# Reading a nanobody interface on a bacterial adenylate cyclase

A serine near the end of a helix sits at the centre of this site, between an asparagine one turn earlier and the loop into which the helix unwinds. The target is an adenylate cyclase from Bacillaceae, possibly a single domain of it, and the binder is a nanobody of 121 residues. Every structure and outcome here is computed rather than measured.

Target sequence: MQEIEIELKNLLTKEEFETCLTHYNQDLANAKKQINHYFETPDFQLKARGAALRIREKNNHYTMTLKEPHKDALLETHANMSEAEARQFIHNQDTFPSLIAEALNRLDINQGALIYGGQLRTERLEFEEDGLLIVLDKSHYHGLTDYELEIEGPSVASVEAKLNQLLSQLAISKKQTPNKIARFYQALQQRNANHN

Starting nanobody: QVQLVESGGGLVQAGGSLRLSCAASGFTFRSPSMAWYRQAPGKEREWVAAIGSIPGITRYADSVKGRFTISRDNAKNTVYLQMNSLKPEDTAVYYCNVGVVYPSGSSEDYWGQGTQVTVSA

This is the structural model for those sequences.
């Protein structure tokens, strides 16, 4: 399945995240837990194309997703997987779902060079406001914890307006926010450099 | 058109107090976000405090928590920084920052020219 996703995101300090929880009357205890399993080539071919490949594990469901740039939005190609298929792919990376394989070919990605990079765990709260999806994430990877606000919606204008409104209302600073896979690999590379 | 006028800086002894003001004008949107930053000689500009448009939402850098209080007067579009128990380390030029969200949804940050605060031992 393919879909167009329009989103903006903003990293949060812990205090900013807690302010968001209070503002929306949300309790982190009700968050849904998910695990992202990331894949990349050793020379970062996906990153070079602005793309990302993951298997998301959530509520015993496994979904492979390729994200790639599409005008002012993201094109997401999804493939459902069984637990057995997902675990096999994590172990060996040898058979791609057909839609994912086609999308990787369009991007000139060497599929044989994709390797498993590890996991990022997330506690996620999602809810709708003003026709937009509001997402609050607490994520753990490579010994780090970070917090993120994400807004998804039908147009760049509506998503941007909502983000700017929330930042102003809640005194949250606008932050450059790489996507989760970028933060994951930056942290992994930093951790490896520190162990040398 | 957006104008920020900072005032209230000066020389004060350690342990003393100052109140900074920043009056903002020249925009049609009410209740912008407002913040204070500071820059000491030879250092990068650092965030000090922020106040959101929703009442009661304030934030402080760890170095000033418990000593500084940010507040605003929406009728005057003015933000204040009450600085108590001042330390020599608080010596800096203090800058007002106002984030304006336009009806289009876009936003812009505006900066004042700064007001000097000097804390003597």
């Amino acid at each position: 399945m393919q879909e167009i996703e329009i989103e903006l995101k903003n990293l949060l300090t812990k205090e900013e995240f807690e302010t968001c929880l209070t503002h929306y009357n949300q309790d982190l205890a009700n968050a849904k837990k998910q695990i992202n399993h990331y894949f990349e080539t050793p020379d970062f071919q996906l990153k070079a194309r602005g793309a990302a490949l993951r298997i998301r594990e959530k509520n015993n469901h496994y979904t492979m997703t390729l994200k790639e740039p599409h005008k002012d939005a993201l094109l997401e190609t999804h493939a459902n997987m069984s637990e057995a298929e997902a675990r096999q792919f994590i172990h060996n990376q040898d058979t791609f779902p057909s839609l994912i394989a086609e999308a990787l070919n369009r991007l000139d990605i060497n599929q044989g060079a994709l390797i498993y990079g590890g996991q990022l765990r997330t506690e996620r709260l999602e809810f709708e406001e003003d026709g937009l999806l509001i997402v609050l994430d607490k994520s753990h990877y490579h010994g780090l914890t970070d917090y993120e606000l994400e807004i998804e919606g039908p147009s760049v204008a509506s998503v941007e307006a909502k983000l700017n409104q929330l930042l102003s209302q809640l005194a949250i600073s606008k932050k450059q926010t790489p996507n989760k896979i970028a933060r994951f690999y930056q942290a992994l590379q930093q951790r490896n450099a520190n162990h040398n | 058109q957006v104008q920020l006028v900072e005032s209230g800086g000066g020389l004060v002894q350690a342990g003393g107090s100052l109140r900074l003001s920043c009056a903002a004008s020249g925009f049609t949107f009410r209740s912008p976000s407002m913040a204070w930053y500071r820059q000491a000689p030879g250092k990068e500009r650092e965030w000090v405090a922020a106040i959101g448009s929703i009442p009661g939402i304030t934030r402080y850098a760890d170095s000033v928590k418990g000593r500084f209080t940010i507040s605003r007067d929406n009728a005057k579009n003015t933000v204040y920084l009450q600085m108590n128990s001042l330390k020599p380390e608080d010596t800096a030029v203090y800058y007002c920052n106002v984030g304006v969200v336009y009806p289009s949804g876009s936003s812009e940050d505006y900066w004042g020219q700064g007001t000097q605060v000097t804390v003597s031992a």

Numbering runs sequentially along each chain, with no antibody numbering scheme. The central serine is target S168, which meets the backbone of binder S33 in CDR1 and S53 in CDR2. Binder I54 and I57, also in CDR2, lie against target Q169 and L170, while R59 reaches across to a second helix carrying E16 and T19. CDR3 gathers around target N164.

Each variant is compared with the baseline, the best design so far, which at first is the starting nanobody.

## 1. I54G

I54G in CDR2 scores far below the baseline. The isoleucine rests against target Q169 and shares a main-chain hydrogen bond with it, whereas the glycine variant has no reliable placement on the target. Glycine can still make backbone bonds, so the lost side-chain contact or added loop flexibility may be what hurts in this setting.

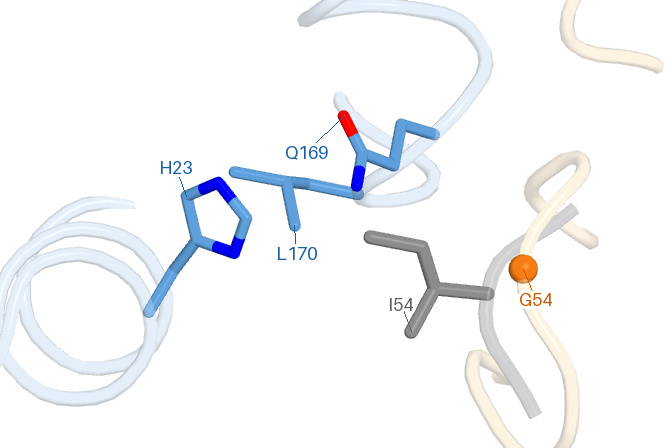
Binder change I54G near target H23, Q169 and L170, with the old side chain gray, the new one orange and target residues blue. Throughout, dashed lines are the polar contacts of just the one model drawn; some don't hold up in repeat predictions, and the text doesn't count them.

## 2. S53L

With S53L, the modelled interaction gets much weaker. The backbone of this CDR2 serine hydrogen-bonds to the backbone of target S168 and Q169, and with leucine the binder finds no convincing pose. Such bonds require a close approach, which a larger, nonpolar side chain may obstruct.

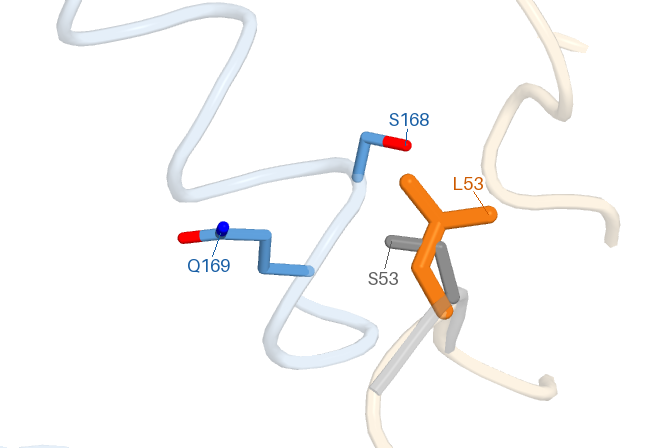
Binder change S53L beside target S168 and Q169.

## 3. S31I

S31I in CDR1 is strongly disfavored by the calculation. The serine only grazes target S168, yet the isoleucine variant cannot be placed with confidence. So faint a contact does not explain the loss, although a branched side chain might alter the loop's shape.

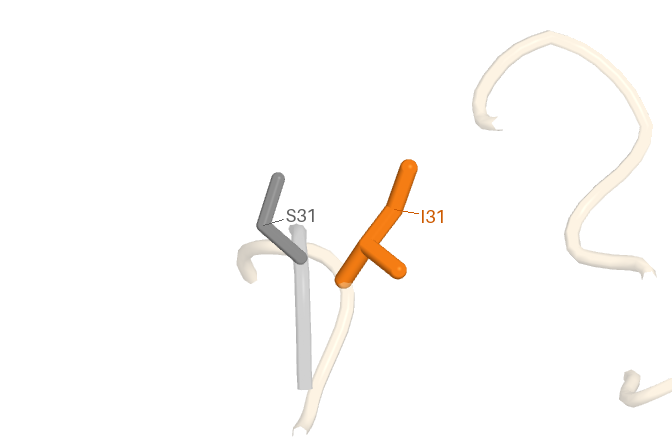
Binder change S31I, with no target residue close enough to be drawn.

## 4. P32L, S33T and I57R

P32L and S33T in CDR1, together with I57R in CDR2, score far below the baseline. Before the changes, P32 brushes target S168, S33 sits against it and bonds to it through the backbone, and I57 covers target L170. Afterwards the pose is uncertain. Losing proline's rigidity or putting a charge beside a leucine could each be costly, but their effects cannot be separated.

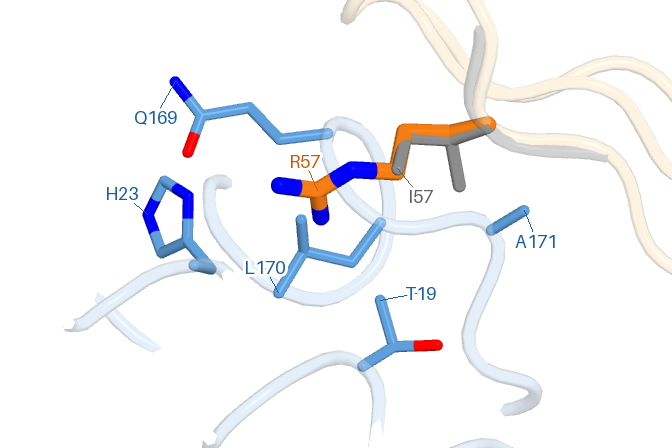
Binder change I57R laid onto the baseline's pose, near target T19, H23, Q169, L170 and A171.

## 5. A50E, I51R and I54R

Combining A50E, I51R and I54R in CDR2 makes the modelled interaction much weaker. A50 and I51 lightly touch target A171, and I54 adjoins target Q169. No dependable pose survives. Three long, charged side chains may be hard to fit into a loop that approaches an uncharged stretch of target, though none can be blamed individually.

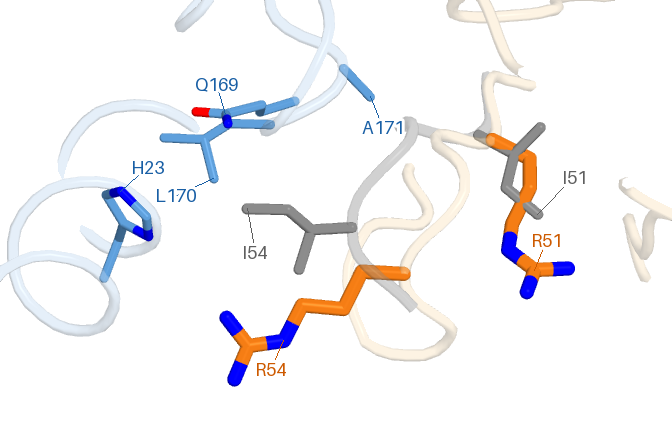
Binder changes I54R and I51R laid onto the baseline's pose, near target H23, Q169, L170 and A171.

## 6. R59G

The calculation strongly disfavors R59G. This CDR2 arginine lies against target E16, T19 and A171, and hydrogen-bonds to T19 and the backbone of L170 and A171. With glycine, the binder has no settled position.

Backbone carbonyls at the end of a helix lack their usual partners and carry partial negative charge, which suits arginine. Removing it probably costs both this capping interaction and the bridge to the second helix.

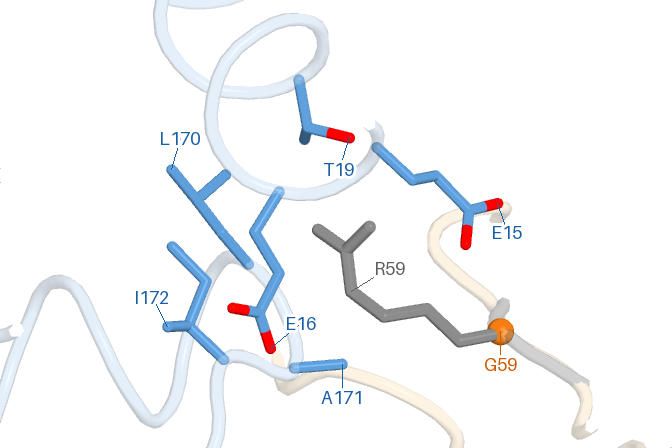
Binder change R59G laid onto the baseline's pose, near target E15, E16, T19 and L170 to I172.

## 7. V101N, G105S and S106E

The CDR3 changes V101N, G105S and S106E score far below the baseline. All three original residues meet target N164: V101 through side-chain contact, G105 through a backbone hydrogen bond, and S106 only glancingly. The variant gives no trustworthy pose. Making this cluster more polar may spoil its fit around the asparagine, since polar groups need well-placed partners to repay the loss of water.

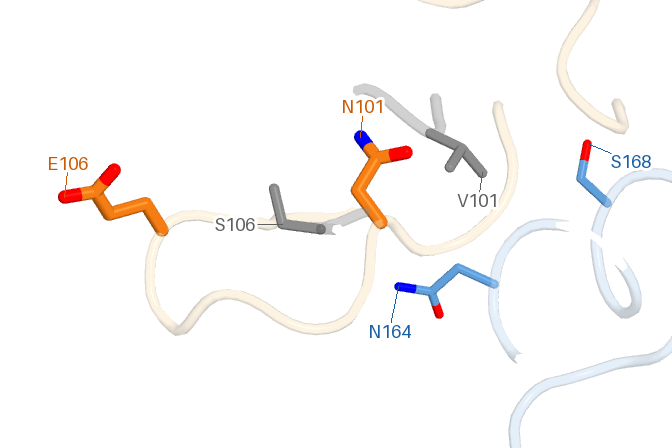
Binder changes V101N and S106E laid onto the baseline's pose, near target N164 and S168.

## 8. S31I, P55E and E108K

When S31I is joined by P55E in CDR2 and E108K in CDR3, the modelled interaction gets much weaker. Binder S31 skims target S168, while P55 and E108 have no lasting contact, and the new pose is unreliable. S31I is already damaging alone, so this says little about the other two beyond their not rescuing it.

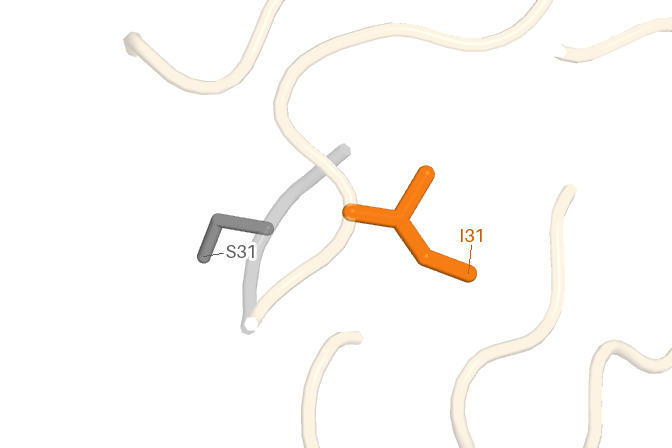
Binder change S31I laid onto the baseline's pose, with no target residue near enough to be drawn.

## 9. I54G, G99F and E108K

I54G, G99F and E108K together score above the baseline, and all three are carried forward. In CDR3, G99 makes no steady contact, but F99 lies across target N164, L167 and S168. G54 gives up the side-chain contact with target Q169 and keeps the backbone bond. Position 108 stays clear of the target. Nearby, the hydroxyl of binder S53 now bonds to S168 and to the backbone of S168 and Q169.

An aromatic ring covering the helix face is a plausible source of the gain, but no variant isolates it. I54G is harmful alone and acceptable here, which shows how much a change depends on its company.

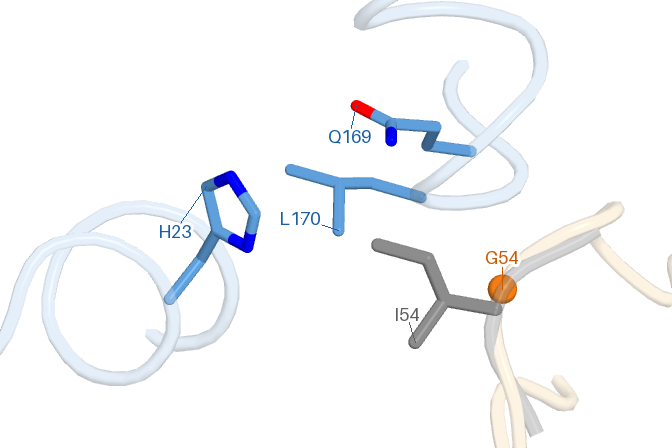
Binder change I54G near target H23, Q169 and L170.

## 10. S53H, G105K and S107M

S53H, G105K and S107M are heavily disfavored by the calculation. In the baseline, binder S53 holds target S168 and Q169 through hydrogen bonds, while the G105 backbone and the S107 side chain bond to target N164. The variant cannot be positioned reliably. Both patches receive larger residues at once, and crowding at position 53 would agree with the result for S53L.

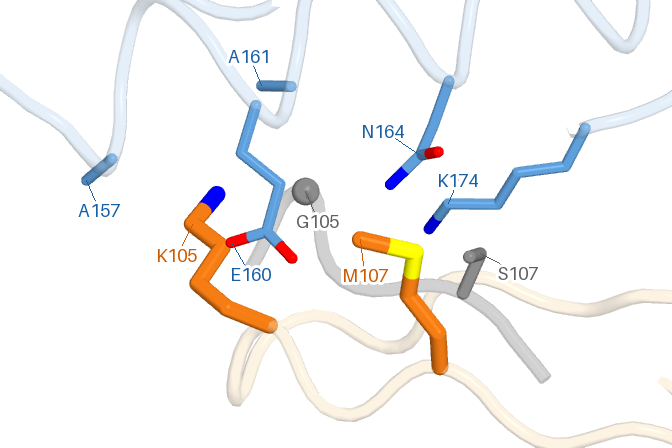
Binder changes G105K and S107M laid onto the baseline's pose, near target E160, A161, N164 and K174.

## 11. P32N, G105T and S107G

With P32N, G105T and S107G, the modelled interaction weakens sharply. P32 has only a marginal contact with target S168, whereas G105 and S107 both engage target N164. No clear pose remains. Glycine leaves position 107 without a side chain to set against N164, and the other changes could reshape their loops, so the cause stays open.

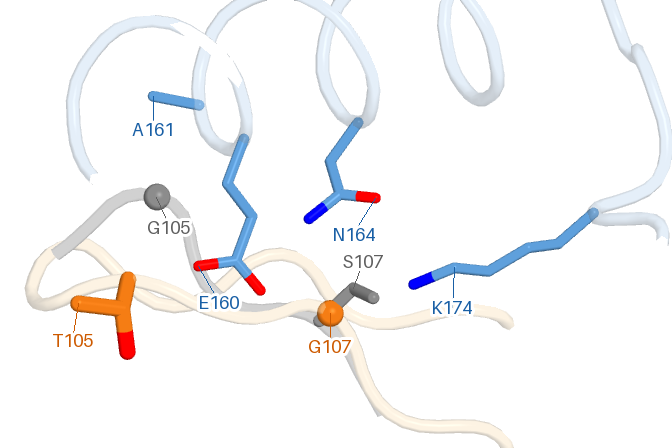
Binder changes G105T and S107G laid onto the baseline's pose, near target E160, A161, N164 and K174.

## 12. R59F, S106F and S107D

The variant with R59F, S106F and S107D scores far below the baseline. Binder R59 ties the helix end to target T19, S106 grazes target E160 and N164, and S107 bonds to N164. After the changes, the placement is doubtful. Phenylalanine cannot supply arginine's hydrogen bonds, which fits the R59G result, though the CDR3 changes may also contribute.

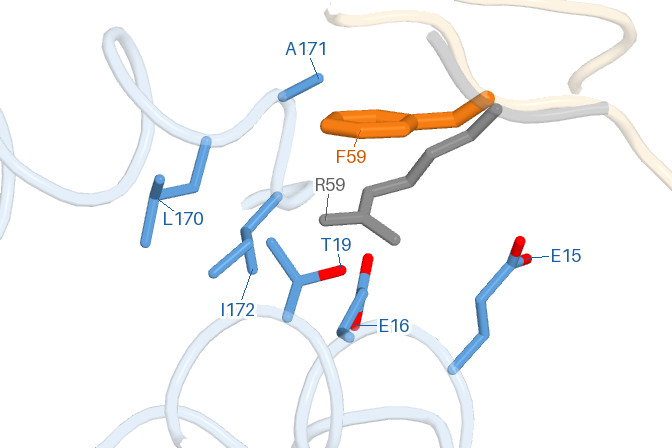
Binder change R59F laid onto the baseline's pose, near target E15, E16, T19 and L170 to I172.

## 13. G105Y

G105Y on its own is strongly disfavored by the calculation. The glycine's backbone bonds to target N164, and with tyrosine the prediction settles on no pose. Glycine permits turns that other residues find awkward, so the CDR3 loop may prefer it, although the contacts do not establish this.

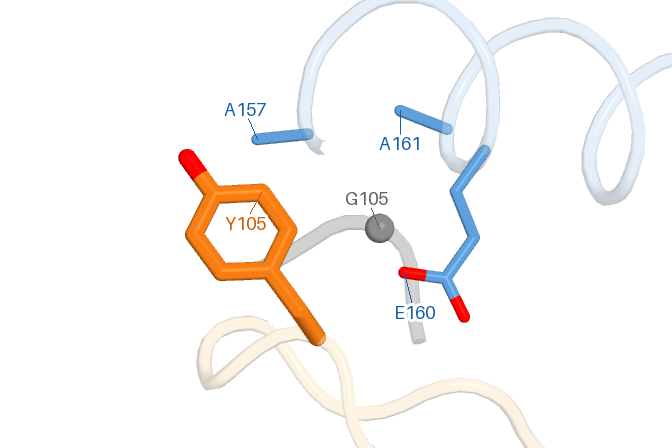
Binder change G105Y laid onto the baseline's pose, near target A157, E160 and A161.

## 14. G54R, G105F and S107A

G54R, G105F and S107A make the modelled interaction much weaker. This time there is a pose to inspect. R54 keeps the backbone bond to target Q169, leans against that residue and adds a hydrogen bond to target H23. F105 keeps the backbone bond to target N164 and touches A161 and Q165. A107 still meets N164 but cannot make serine's hydrogen bond, and binder S53 loses its side-chain bond to the Q169 backbone.

A ring can evidently fit at position 105, so simple lack of room is an incomplete account of G105Y. The new contacts may come at the price of a poorer fit elsewhere.

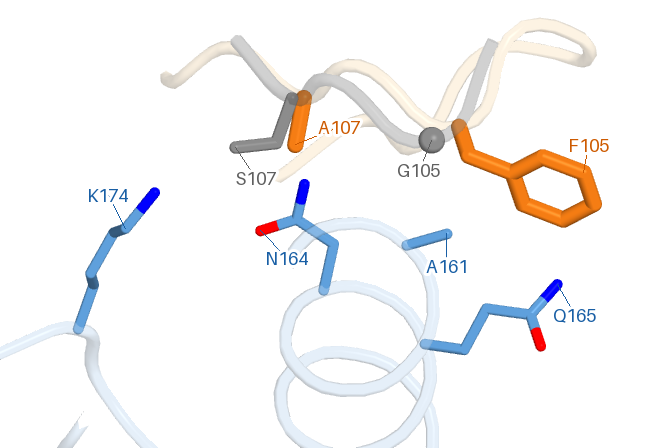
Binder changes G105F and S107A near target A161, N164, Q165 and K174.

## 15. I51S

I51S in CDR2 scores above the baseline and is carried forward. Isoleucine and serine both just brush target A171. The visible difference is at binder R59, which trades its close contact with target E16 for a salt bridge, gains contact with E15 and loses its hydrogen bond to T19. The benefit therefore looks indirect, perhaps a small shift of CDR2 that presents the arginine better to the acidic helix.

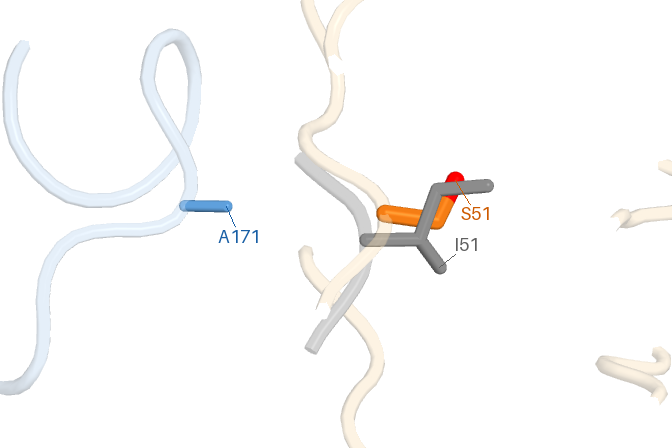
Binder change I51S beside target A171.

## 16. R30S, S104D and S107A

With R30S, S104D and S107A, the modelled interaction gets stronger, and the variant becomes the baseline. Position 30 in CDR1 and position 104 in CDR3 have no persistent target contact before or after. S107 hydrogen-bonds to target N164 and K174, whereas A107 simply rests against N164. Binder R59 also loses its salt bridge to target E16.

The contacts do not explain the gain, and no single change can take the credit. The result does suggest that the hydroxyl at 107 is dispensable, and that S107A alone is unlikely to account for the drop in variant 14.

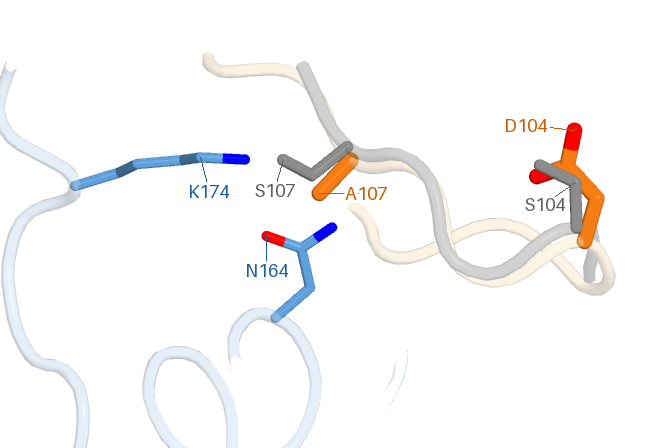
Binder changes S107A and S104D near target N164 and K174.

## 17. G52S, S53V and I57L

The CDR2 changes G52S, S53V and I57L score far below the baseline. S52 presses on target A171, which glycine only grazes, and L57 preserves the contact with target L170. V53, however, loses all of serine's hydrogen bonds to target S168 and Q169 and only skims them. Binder G54 loses its backbone bond to Q169 and F99 its contact with target K174, while R59 gains contact with E16 and A171.

The loop appears to loosen from the helix end. Valine is the natural suspect given S53L, though added bulk at 52 could contribute.

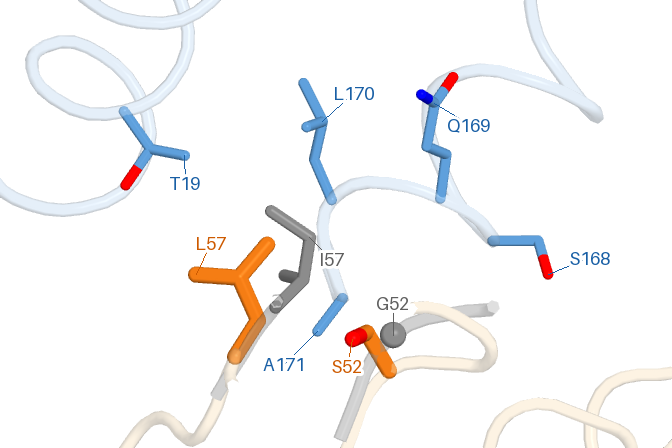
Binder changes G52S and I57L near target T19 and S168 to A171.

## What this target wants from a binder

The best design is variant 16, which scores far above the starting nanobody and has a confidently predicted interface. It carries R30S, I51S, I54G, G99F, S104D, S107A and E108K.

Final nanobody: QVQLVESGGGLVQAGGSLRLSCAASGFTFSSPSMAWYRQAPGKEREWVAASGSGPGITRYADSVKGRFTISRDNAKNTVYLQMNSLKPEDTAVYYCNVFVVYPDGSAKDYWGQGTQVTVSA

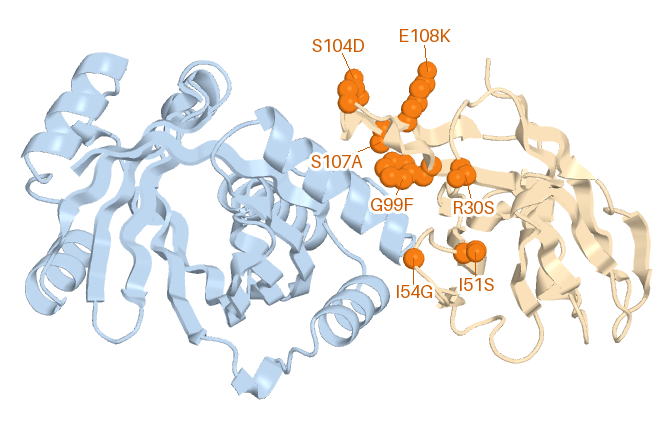
The final complex, with the target pale blue, the binder pale orange and side chains that differ from the start shown as orange spheres.

The predictions favor a binder that grips the end of the helix with hydrogen bonds. Binder position 53 wants a small hydroxyl side chain for target S168 and Q169, supported by the backbone of position 54 and by S33 against S168. Position 59 wants arginine, which in the final model bonds to the backbone of target L170 and A171, lies against T19 and forms a salt bridge with E15. Framework W47 also touches E15, and the nonpolar I57 covers L170. Serine is favored over isoleucine at binder position 51.

Along the helix face, the favored design places an aromatic ring at binder position 99, over target N164, L167, S168 and K174. Compact residues surround N164: valine at 101, glycine at 105 and alanine or serine at 107.

The calculations argue against enlarging binder S53, replacing R59 or G105, and putting isoleucine at 31. Glycine at 54 is favored only in company with G99F and E108K. Extra contacts are no guarantee either, since both variants that add some while losing hydrogen bonds from binder position 53 have a much weaker predicted interaction.